# Editing a minibinder against the UPF0102 protein B5M48_01340

The target is the bacterial UPF0102 protein B5M48_01340.

Target sequence: MGFKRGEMLSKIEFGKLGEELAVAFLKREGCRIIEQNYKCLFGEIDIIARFKKTLIFAEVKTRHPSHLGLPQEAVDKRKQEQIAKTALHYLATHQLLKKPARFDVLSILVNPDGSKEVEWLKDAFPLPERYSY

Starting binder sequence: METVTLRVEKRLRPYFDALIRNVQKASGKDAITGSYKIDPESDYADLTLIYDISKMTEQNAEILKVTILLSQ

A model of the two together, with the target as the first chain:
Amino acid sequence: MGFKRGEMLSKIEFGKLGEELAVAFLKREGCRIIEQNYKCLFGEIDIIARFKKTLIFAEVKTRHPSHLGLPQEAVDKRKQEQIAKTALHYLATHQLLKKPARFDVLSILVNPDGSKEVEWLKDAFPLPERYSY
Amino acid sequence: METVTLRVEKRLRPYFDALIRNVQKASGKDAITGSYKIDPESDYADLTLIYDISKMTEQNAEILKVTILLSQ
Repeated sequence: MGFKRGEMLSKIEFGKLGEELAVAFLKREGCRIIEQNYKCLFGEIDIIARFKKTLIFAEVKTRHPSHLGLPQEAVDKRKQEQIAKTALHYLATHQLLKKPARFDVLSILVNPDGSKEVEWLKDAFPLPERYSY
Repeated sequence: METVTLRVEKRLRPYFDALIRNVQKASGKDAITGSYKIDPESDYADLTLIYDISKMTEQNAEILKVTILLSQ
């Protein structure tokens, strides 16, 4: 696909492609996928997975080369808080509050030649301290 | 016995109603009650919860405490 034709996929379709690539990547890396697109009253989480004994709450970011900035794209503080609240709700409702957990980011770059690059940013941000109890 | 008032979006009342109902189903109405003060011109309602953690299952107590924490 040439970048001169504009976007060929909607934002929604492009995001879904990124999530599918992230799921496939995590499976290849030895993760078990527990849930995708978990939603509660506090927000949503793209992927919930398990790697060894640790629960992973993963945010997926999909981008084109024209979105290239810093090598790591940080999740802003507001989104971090939303993900943290949503994860805590998931952990509480599934009786998993005492299990090891972390927040990861998967950055998916889709190149013009169709190749895909996945960056797995492990432990990308901490649980905000005010949510300890 | 604890009391808390949460300002909740009216559209989210079904979630809080279900939480209250689930605790009551497991532990009776003495474990939790809730009441709304509703301003028809606002998108928010004030939910007052009166609850007793000692009368709840451990799971329901944790869910309630986390939900209150995250709703403040």

All structures and binding effects described here are computed predictions; none has been measured.

## Contacts along both binder helices

Round 1 changes the binder's glutamine 59 to methionine, and predicted binding stays about the same. In the starting design, Gln59 on helix 2 hydrogen-bonds to the backbone of target Thr93 and lies against target Gln95. Methionine's side chain cannot donate that bond, but the variant's placement is too uncertain to show what it does instead. The starting design remains the reference, the design against which edits are judged.

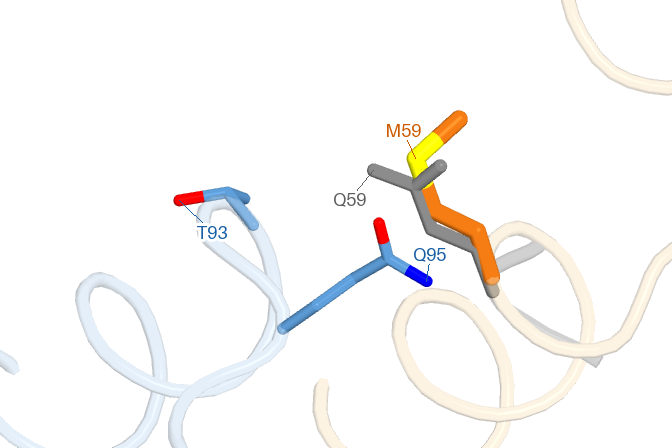
Glutamine 59 to methionine beside target Thr93 and Gln95, with the old side chain in gray, the new one in orange and target residues in blue. Only one of the repeated predictions is pictured each time, with dashes for its possible hydrogen bonds; a bond that most other predictions lack is treated as absent in the text.

Round 2 changes tyrosine 15 to tryptophan on helix 1, with no appreciable effect on predicted binding. Tyrosine rests against target Leu41, and the larger tryptophan keeps that contact while also reaching target Cys40. Extra aromatic surface seems to offer little here, and the edit is not kept.

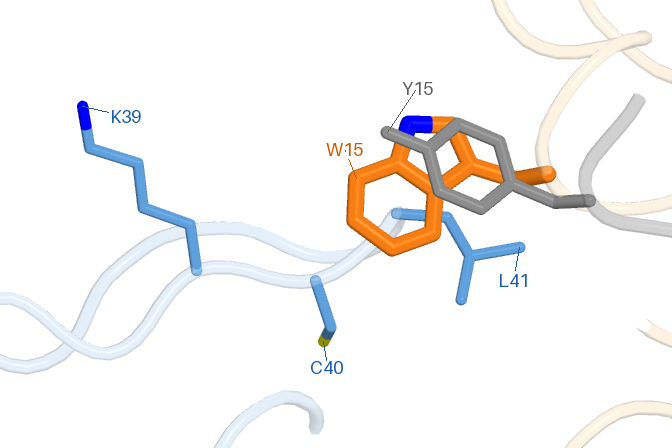
Tyrosine 15 to tryptophan, with target Lys39, Cys40 and Leu41.

Round 3 combines leucine 12 to histidine, tyrosine 15 to glutamate and alanine 26 to leucine on helix 1 with glutamate 62 to leucine on helix 2. This design is predicted to bind more tightly. His12 settles against target Leu41, which Leu12 only grazed, while Glu15 gives up most of the tyrosine's contact with that residue. Position 26 has no lasting contact before or after.

Leu62 meets target Leu97 as the glutamate did, but a hydrocarbon side chain is plausibly a better neighbor for leucine than a charged one. Elsewhere, binder Gln59 moves its hydrogen bond from the backbone of target Thr93 to that of Ala92, and binder Val66 loses target Leu88. No single edit can be credited, and all four pass into the new reference.

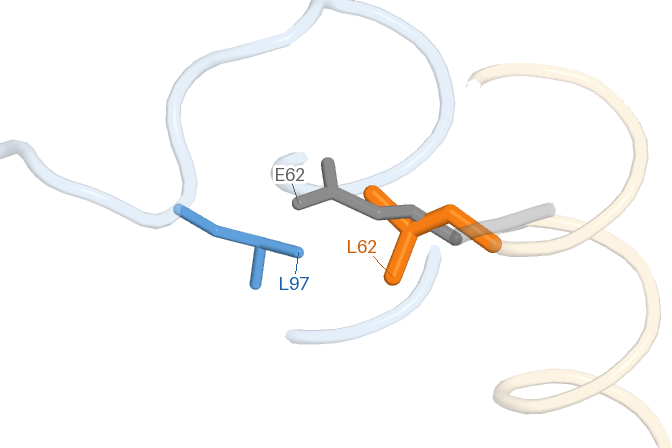
Glutamate 62 to leucine, next to target Leu97.

## The end of helix 2 and the target's Leu41 and Phe42 loop

Round 4 changes glutamate 15 to serine, isoleucine 63 to leucine, valine 66 to methionine and leucine 70 to aspartate. Together they are predicted to diminish binding. In the reference, Glu15 brushes target Leu41, Ile63 meets target Thr93 and Val66 meets target Ala92. Binder Leu70 nestles among target Phe42, Lys85, Leu88 and Tyr131, with its backbone hydrogen-bonded to Lys85.

The variant cannot be placed reliably. Putting a charged aspartate in that largely nonpolar setting is a likely cost, although the other edits may share the blame. None is carried forward.

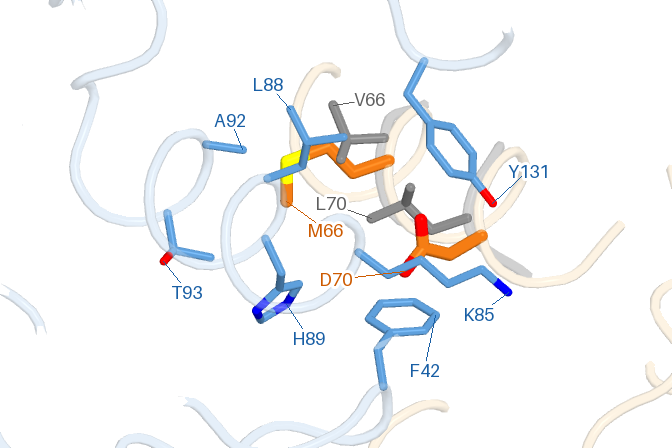
Leucine 70 to aspartate and valine 66 to methionine, overlaid on the earlier design's pose, with target residues including Phe42, Lys85, Leu88, Ala92 and Tyr131.

In round 5, the edit is serine 71 to phenylalanine, and the design is predicted to bind much more tightly. The small serine, near the end of helix 2, scarcely reaches target Phe42. The new ring lies against both Leu41 and Phe42, probably sheltering these hydrophobic target side chains from water.

The binder also shifts as a whole. Its Leu19, Leu26 and Leu62 gain contacts with target His89, Gln95 and Tyr133, respectively, while its Phe16 leaves target Leu41 and its Gln59 loses target Ala92 and Gln95. The benefit may therefore come partly from the new seating. This design becomes the reference.

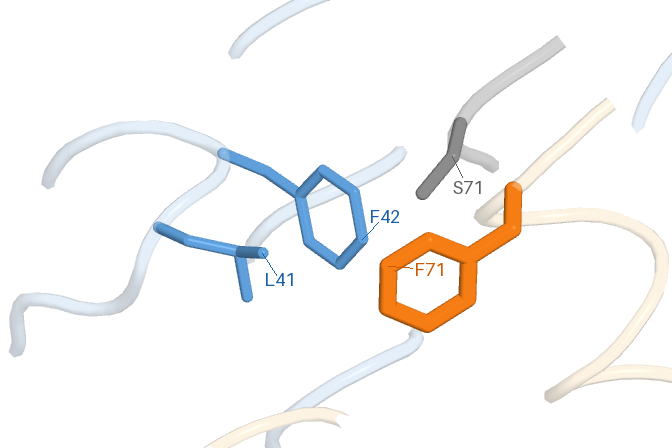
Serine 71 to phenylalanine, with target Leu41 and Phe42.

Round 6 changes leucine 70 to isoleucine, which is predicted to diminish binding sharply. Leu70 sits among target Phe42, Lys85, Leu88 and His89, whereas the isoleucine variant has no dependable bound arrangement. The two side chains are equal in size and both nonpolar, but isoleucine branches closer to the backbone. This suggests that the site is sensitive to shape, and the reference keeps leucine.

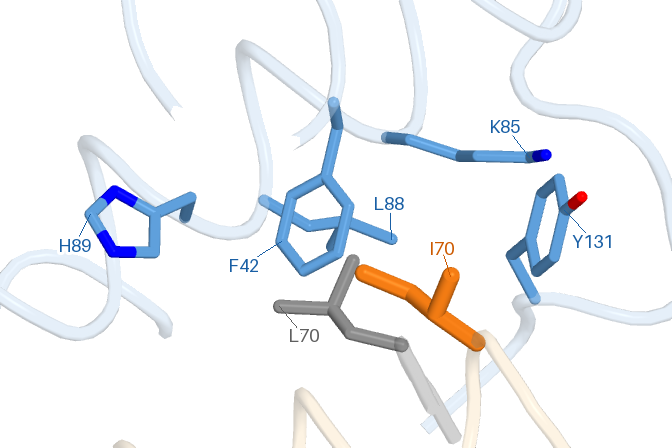
Leucine 70 to isoleucine, among target Phe42, Lys85, Leu88, His89 and Tyr131.

Round 7 brings together leucine 19 to phenylalanine, leucine 26 to methionine, lysine 65 to glutamine and phenylalanine 71 to tyrosine. The result is predicted to bind far more weakly. Beforehand, Leu19 touches target His89, Leu26 touches target Gln95, Lys65 skims target Tyr133, and Phe71 covers target Leu41 and Phe42. Afterward, the binder's position is too uncertain to assign contacts. Added bulk at 19 or a hydroxyl beside the hydrophobic loop could be responsible, but the effects cannot be separated. The reference stands.

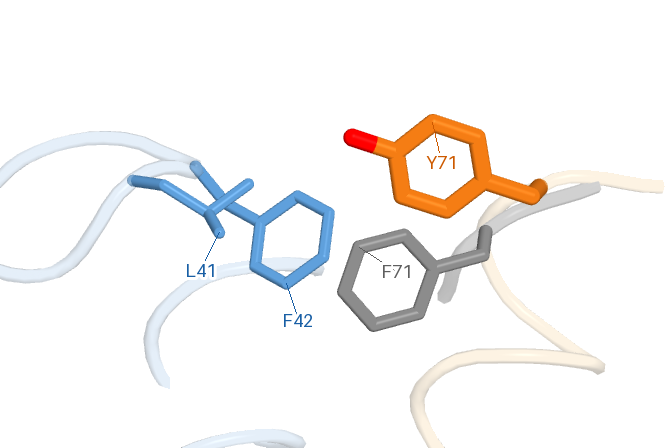
Phenylalanine 71 to tyrosine, beside target Leu41 and Phe42.

With leucine 69 changed to valine in round 8, the design is predicted to bind more weakly. Both side chains contact target Tyr131, and binder Phe16 even regains target Leu41, so the contacts alone do not explain the loss. Valine is shorter and less suited to a helix, so it may cover the tyrosine less fully or loosen helix 2. Leu69 stays.

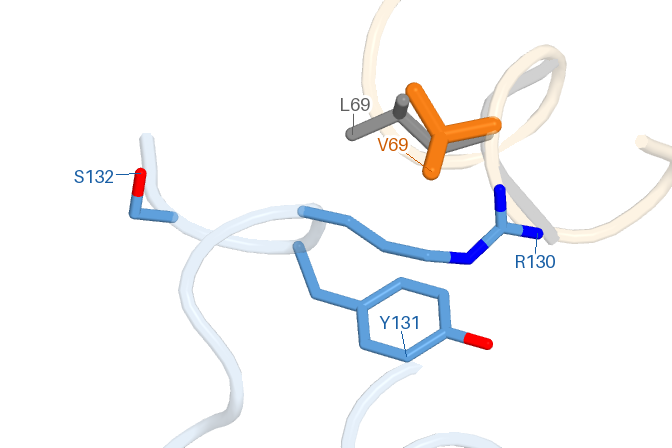
Leucine 69 to valine, with target Arg130, Tyr131 and Ser132.

Round 9 changes phenylalanine 71 to glutamate and is predicted to diminish binding greatly. The ring that lay against target Leu41 and Phe42 is gone, and no trustworthy placement emerges for the variant. A carboxylate is costly to remove from water, and those nonpolar side chains presumably offer nothing in compensation. The reference retains Phe71.

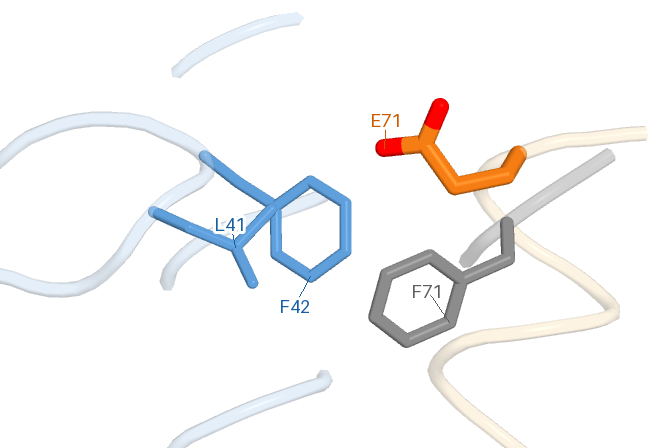
Phenylalanine 71 to glutamate, near target Leu41 and Phe42.

Round 10 changes glutamate 15 to arginine on helix 1, giving a design predicted to bind much more weakly. In the current reference Glu15 rests against target Leu41, which arginine hardly reaches. Binder Leu19 also loses target His89, and binder Leu26 and Ile63 lose target Gln95, although Gln59 regains it. The long, positive side chain may disturb how helix 1 sits, which would account for changes so far from the edit. Glu15 is kept.

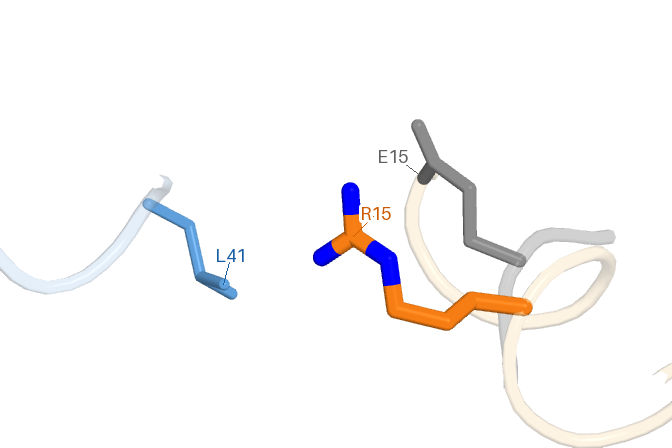
Glutamate 15 to arginine beside target Leu41, with the old binder superimposed on the new pose.

## Helix 2 and the target loops around Leu97 and Tyr133

Round 11 changes asparagine 60 to glycine, an edit predicted to boost binding. Neither residue makes a lasting contact with the target, so the effect appears indirect. The neighboring Gln59 now lies against target Gln95 and hydrogen-bonds to its backbone, while binder Ile63 loses that residue and binder Leu19 moves from target His89 to Ala92. Removing the side chain may let this part of helix 2 settle differently. Gly60 enters the reference.

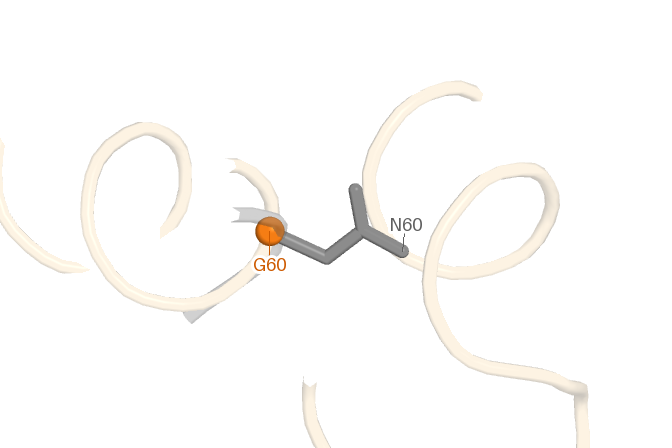
Asparagine 60 to glycine, with no target residue near enough to be drawn.

Round 12, lysine 65 to arginine, leaves predicted binding essentially unchanged. Both long, positive side chains lie along target Tyr133, and arginine adds a hydrogen bond to the backbone of target Ser132. Such a bond may gain little if it merely replaces bonds to water. The reference keeps lysine.

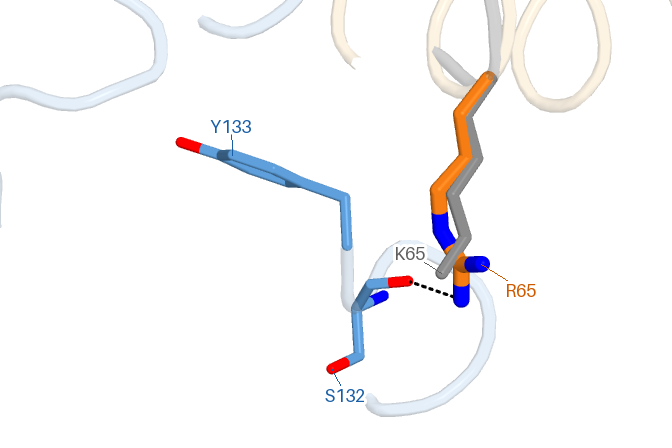
Lysine 65 to arginine, with target Ser132 and Tyr133.

Round 13 changes asparagine 22 to histidine, leucine 26 to phenylalanine, glutamine 59 to aspartate and leucine 62 to serine. The combination is predicted to diminish binding. On helix 1, position 22 trades a hydrogen bond to the backbone of target Thr93 for one to target Gln95, and Phe26 touches Gln95 as the leucine did.

On helix 2, Asp59 forms a salt bridge with target Lys98 but gives up the glutamine's hydrogen bond and packing at Gln95. Ser62 only skims target Leu97, where leucine lay against both Leu97 and Lys98. Binder Leu19 and Ile63 also lose target Ala92. The lost nonpolar contact plausibly outweighs the new charge pair, though no edit is tested alone. All four are dropped.

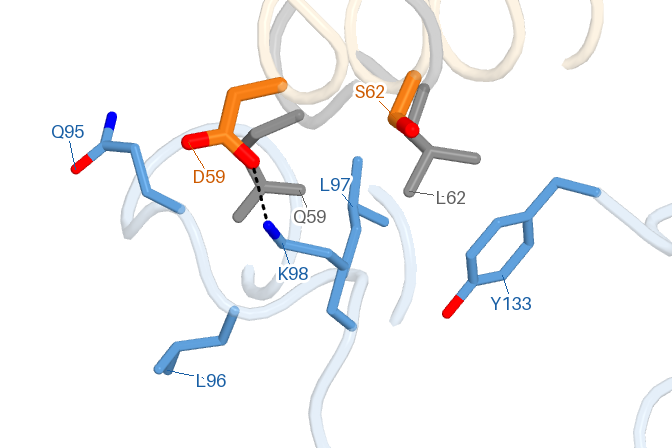
Glutamine 59 to aspartate and leucine 62 to serine, with target Gln95, Leu96, Leu97, Lys98 and Tyr133.

Round 14 changes glutamine 59 to methionine on the current reference, and the design is predicted to bind more tightly. Methionine forgoes the hydrogen bond to the backbone of target Gln95, stays against Gln95 and Lys98, and adds target Leu97. Its flexible, nonpolar chain seems well matched to that leucine and to the hydrocarbon stem of the lysine. The same edit made no difference in round 1, so its value apparently depends on the changes accumulated since. Met59 joins the reference.

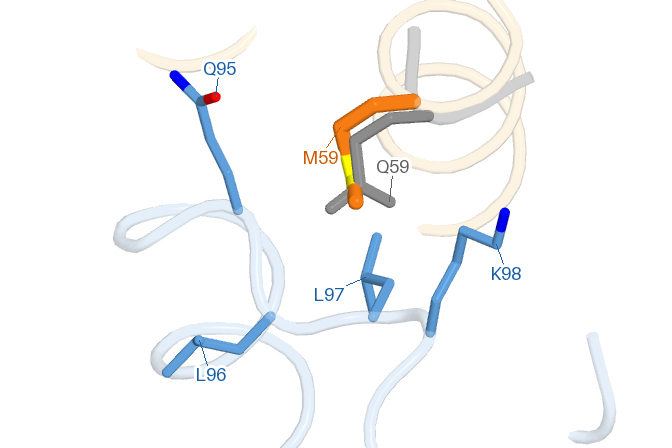
Glutamine 59 to methionine, beside target Gln95, Leu96, Leu97 and Lys98.

## Around target Leu41 and Ala92

In round 15, changing glutamate 15 to glutamine has little effect on predicted binding. Glutamine preserves the contact with target Leu41 and adds a hydrogen bond to its backbone. The negative charge therefore seems dispensable, and the extra bond brings no evident reward. The reference is unchanged.

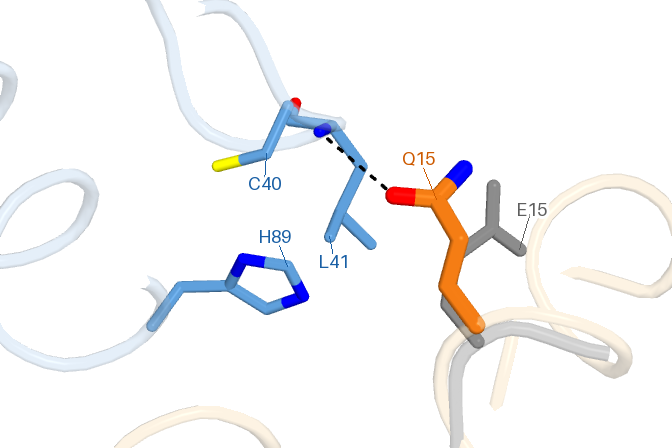
Glutamate 15 to glutamine, with target Cys40, Leu41 and His89.

Round 16 combines asparagine 22 to arginine, leucine 26 to asparagine, isoleucine 63 to valine and leucine 69 to asparagine. This variant is predicted to bind far more weakly. Arg22 hydrogen-bonds to the backbone of target Thr93, where asparagine only brushed Ala92 and Thr93. However, Asn26 loses the leucine's contact with target Gln95, Val63 keeps target Ala92 but exchanges Leu97 for Thr93, and Asn69 merely grazes target Arg130 and Tyr131, where leucine rested on the tyrosine.

Binder Leu19, Met59 and Lys65 also lose target Ala92, Leu97 and Tyr133, respectively. Making several hydrophobic side chains smaller or more polar probably loosens the interface broadly, although their separate shares are unknown. None of the edits is kept.

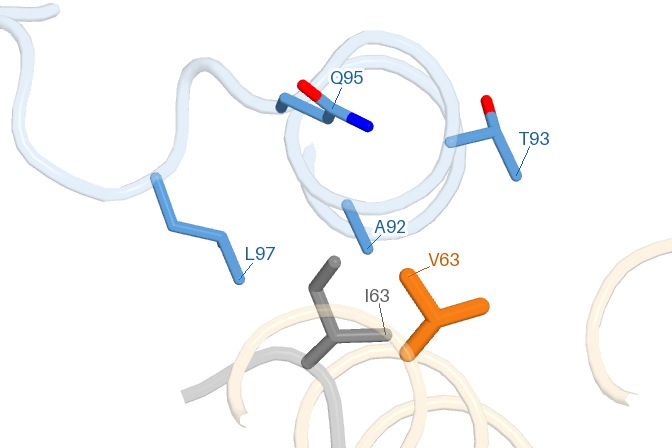
Isoleucine 63 to valine, with target Ala92, Thr93, Gln95 and Leu97.

Round 17 changes phenylalanine 71 to isoleucine, and the design is predicted to bind about as tightly as the reference. Isoleucine makes no persistent target contact in place of the ring's contacts with Leu41 and Phe42, but binder Phe16 now reaches target Phe42 and may compensate. An aromatic ring at 71 thus appears not to be essential in this background. The reference keeps Phe71.

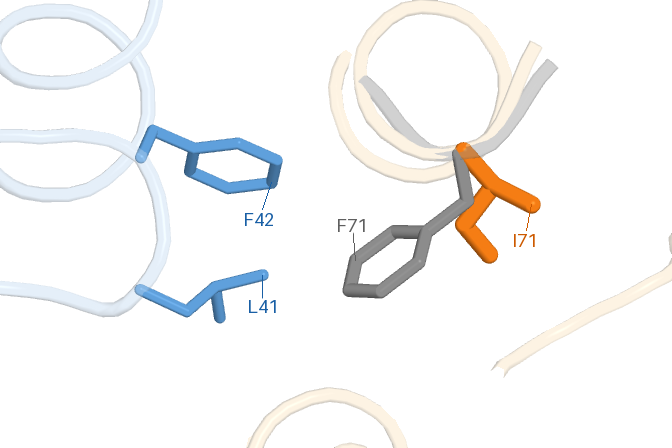
Phenylalanine 71 to isoleucine, with target Leu41 and Phe42.

## The whole interface

The best design is the reference established in round 14. It carries His12, Glu15, Leu26, Met59, Gly60, Leu62 and Phe71, has a confidently modelled interface, and is predicted to bind much more tightly than the starting design.

Final binder sequence: METVTLRVEKRHRPEFDALIRNVQKLSGKDAITGSYKIDPESDYADLTLIYDISKMTEMGALILKVTILLFQ

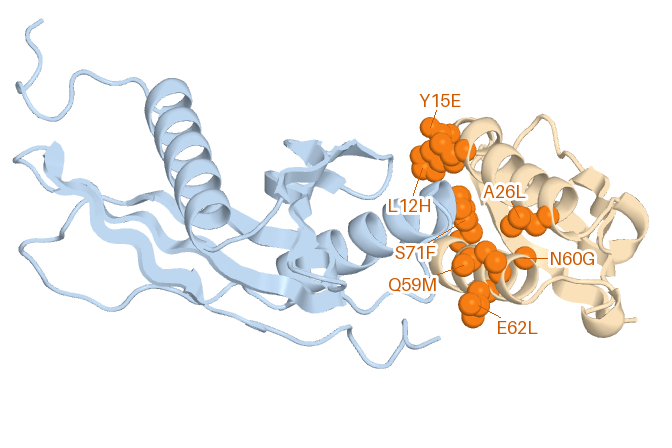
The final complex, with the target in pale blue, the binder in pale orange and side chains that differ from the start as orange spheres.

The predictions favor a largely hydrophobic face on binder helix 2. They prefer leucine at 70, among target Phe42, Lys85, Leu88 and His89, and leucine at 69, against target Tyr131. Position 71 does best with a sizable nonpolar residue: phenylalanine covers target Leu41 and Phe42, and isoleucine is tolerated in the final background. Binder Met59, Leu62, Ile63 and Val66 gather around target Leu97, with glycine at 60 apparently helping indirectly. Charged residues flank this face, with binder Glu58 pairing with target Lys98, and lysine or arginine at 65 lying along target Tyr133.

On helix 1, His12 and Glu15 meet target Leu41, with glutamine serving about equally at 15. Binder Leu19 and Leu26 meet target Ala92 and Gln95, though neither is tested alone.

The predictions argue against arginine at 15, glutamate at 71, and even the conservative valine at 69 or isoleucine at 70. Less directly, the combined edits warn against small polar or charged replacements for the leucines at 26, 62, 69 and 70. Across these rounds, the predictions reward well-fitted nonpolar contact more consistently than an added hydrogen bond or salt bridge.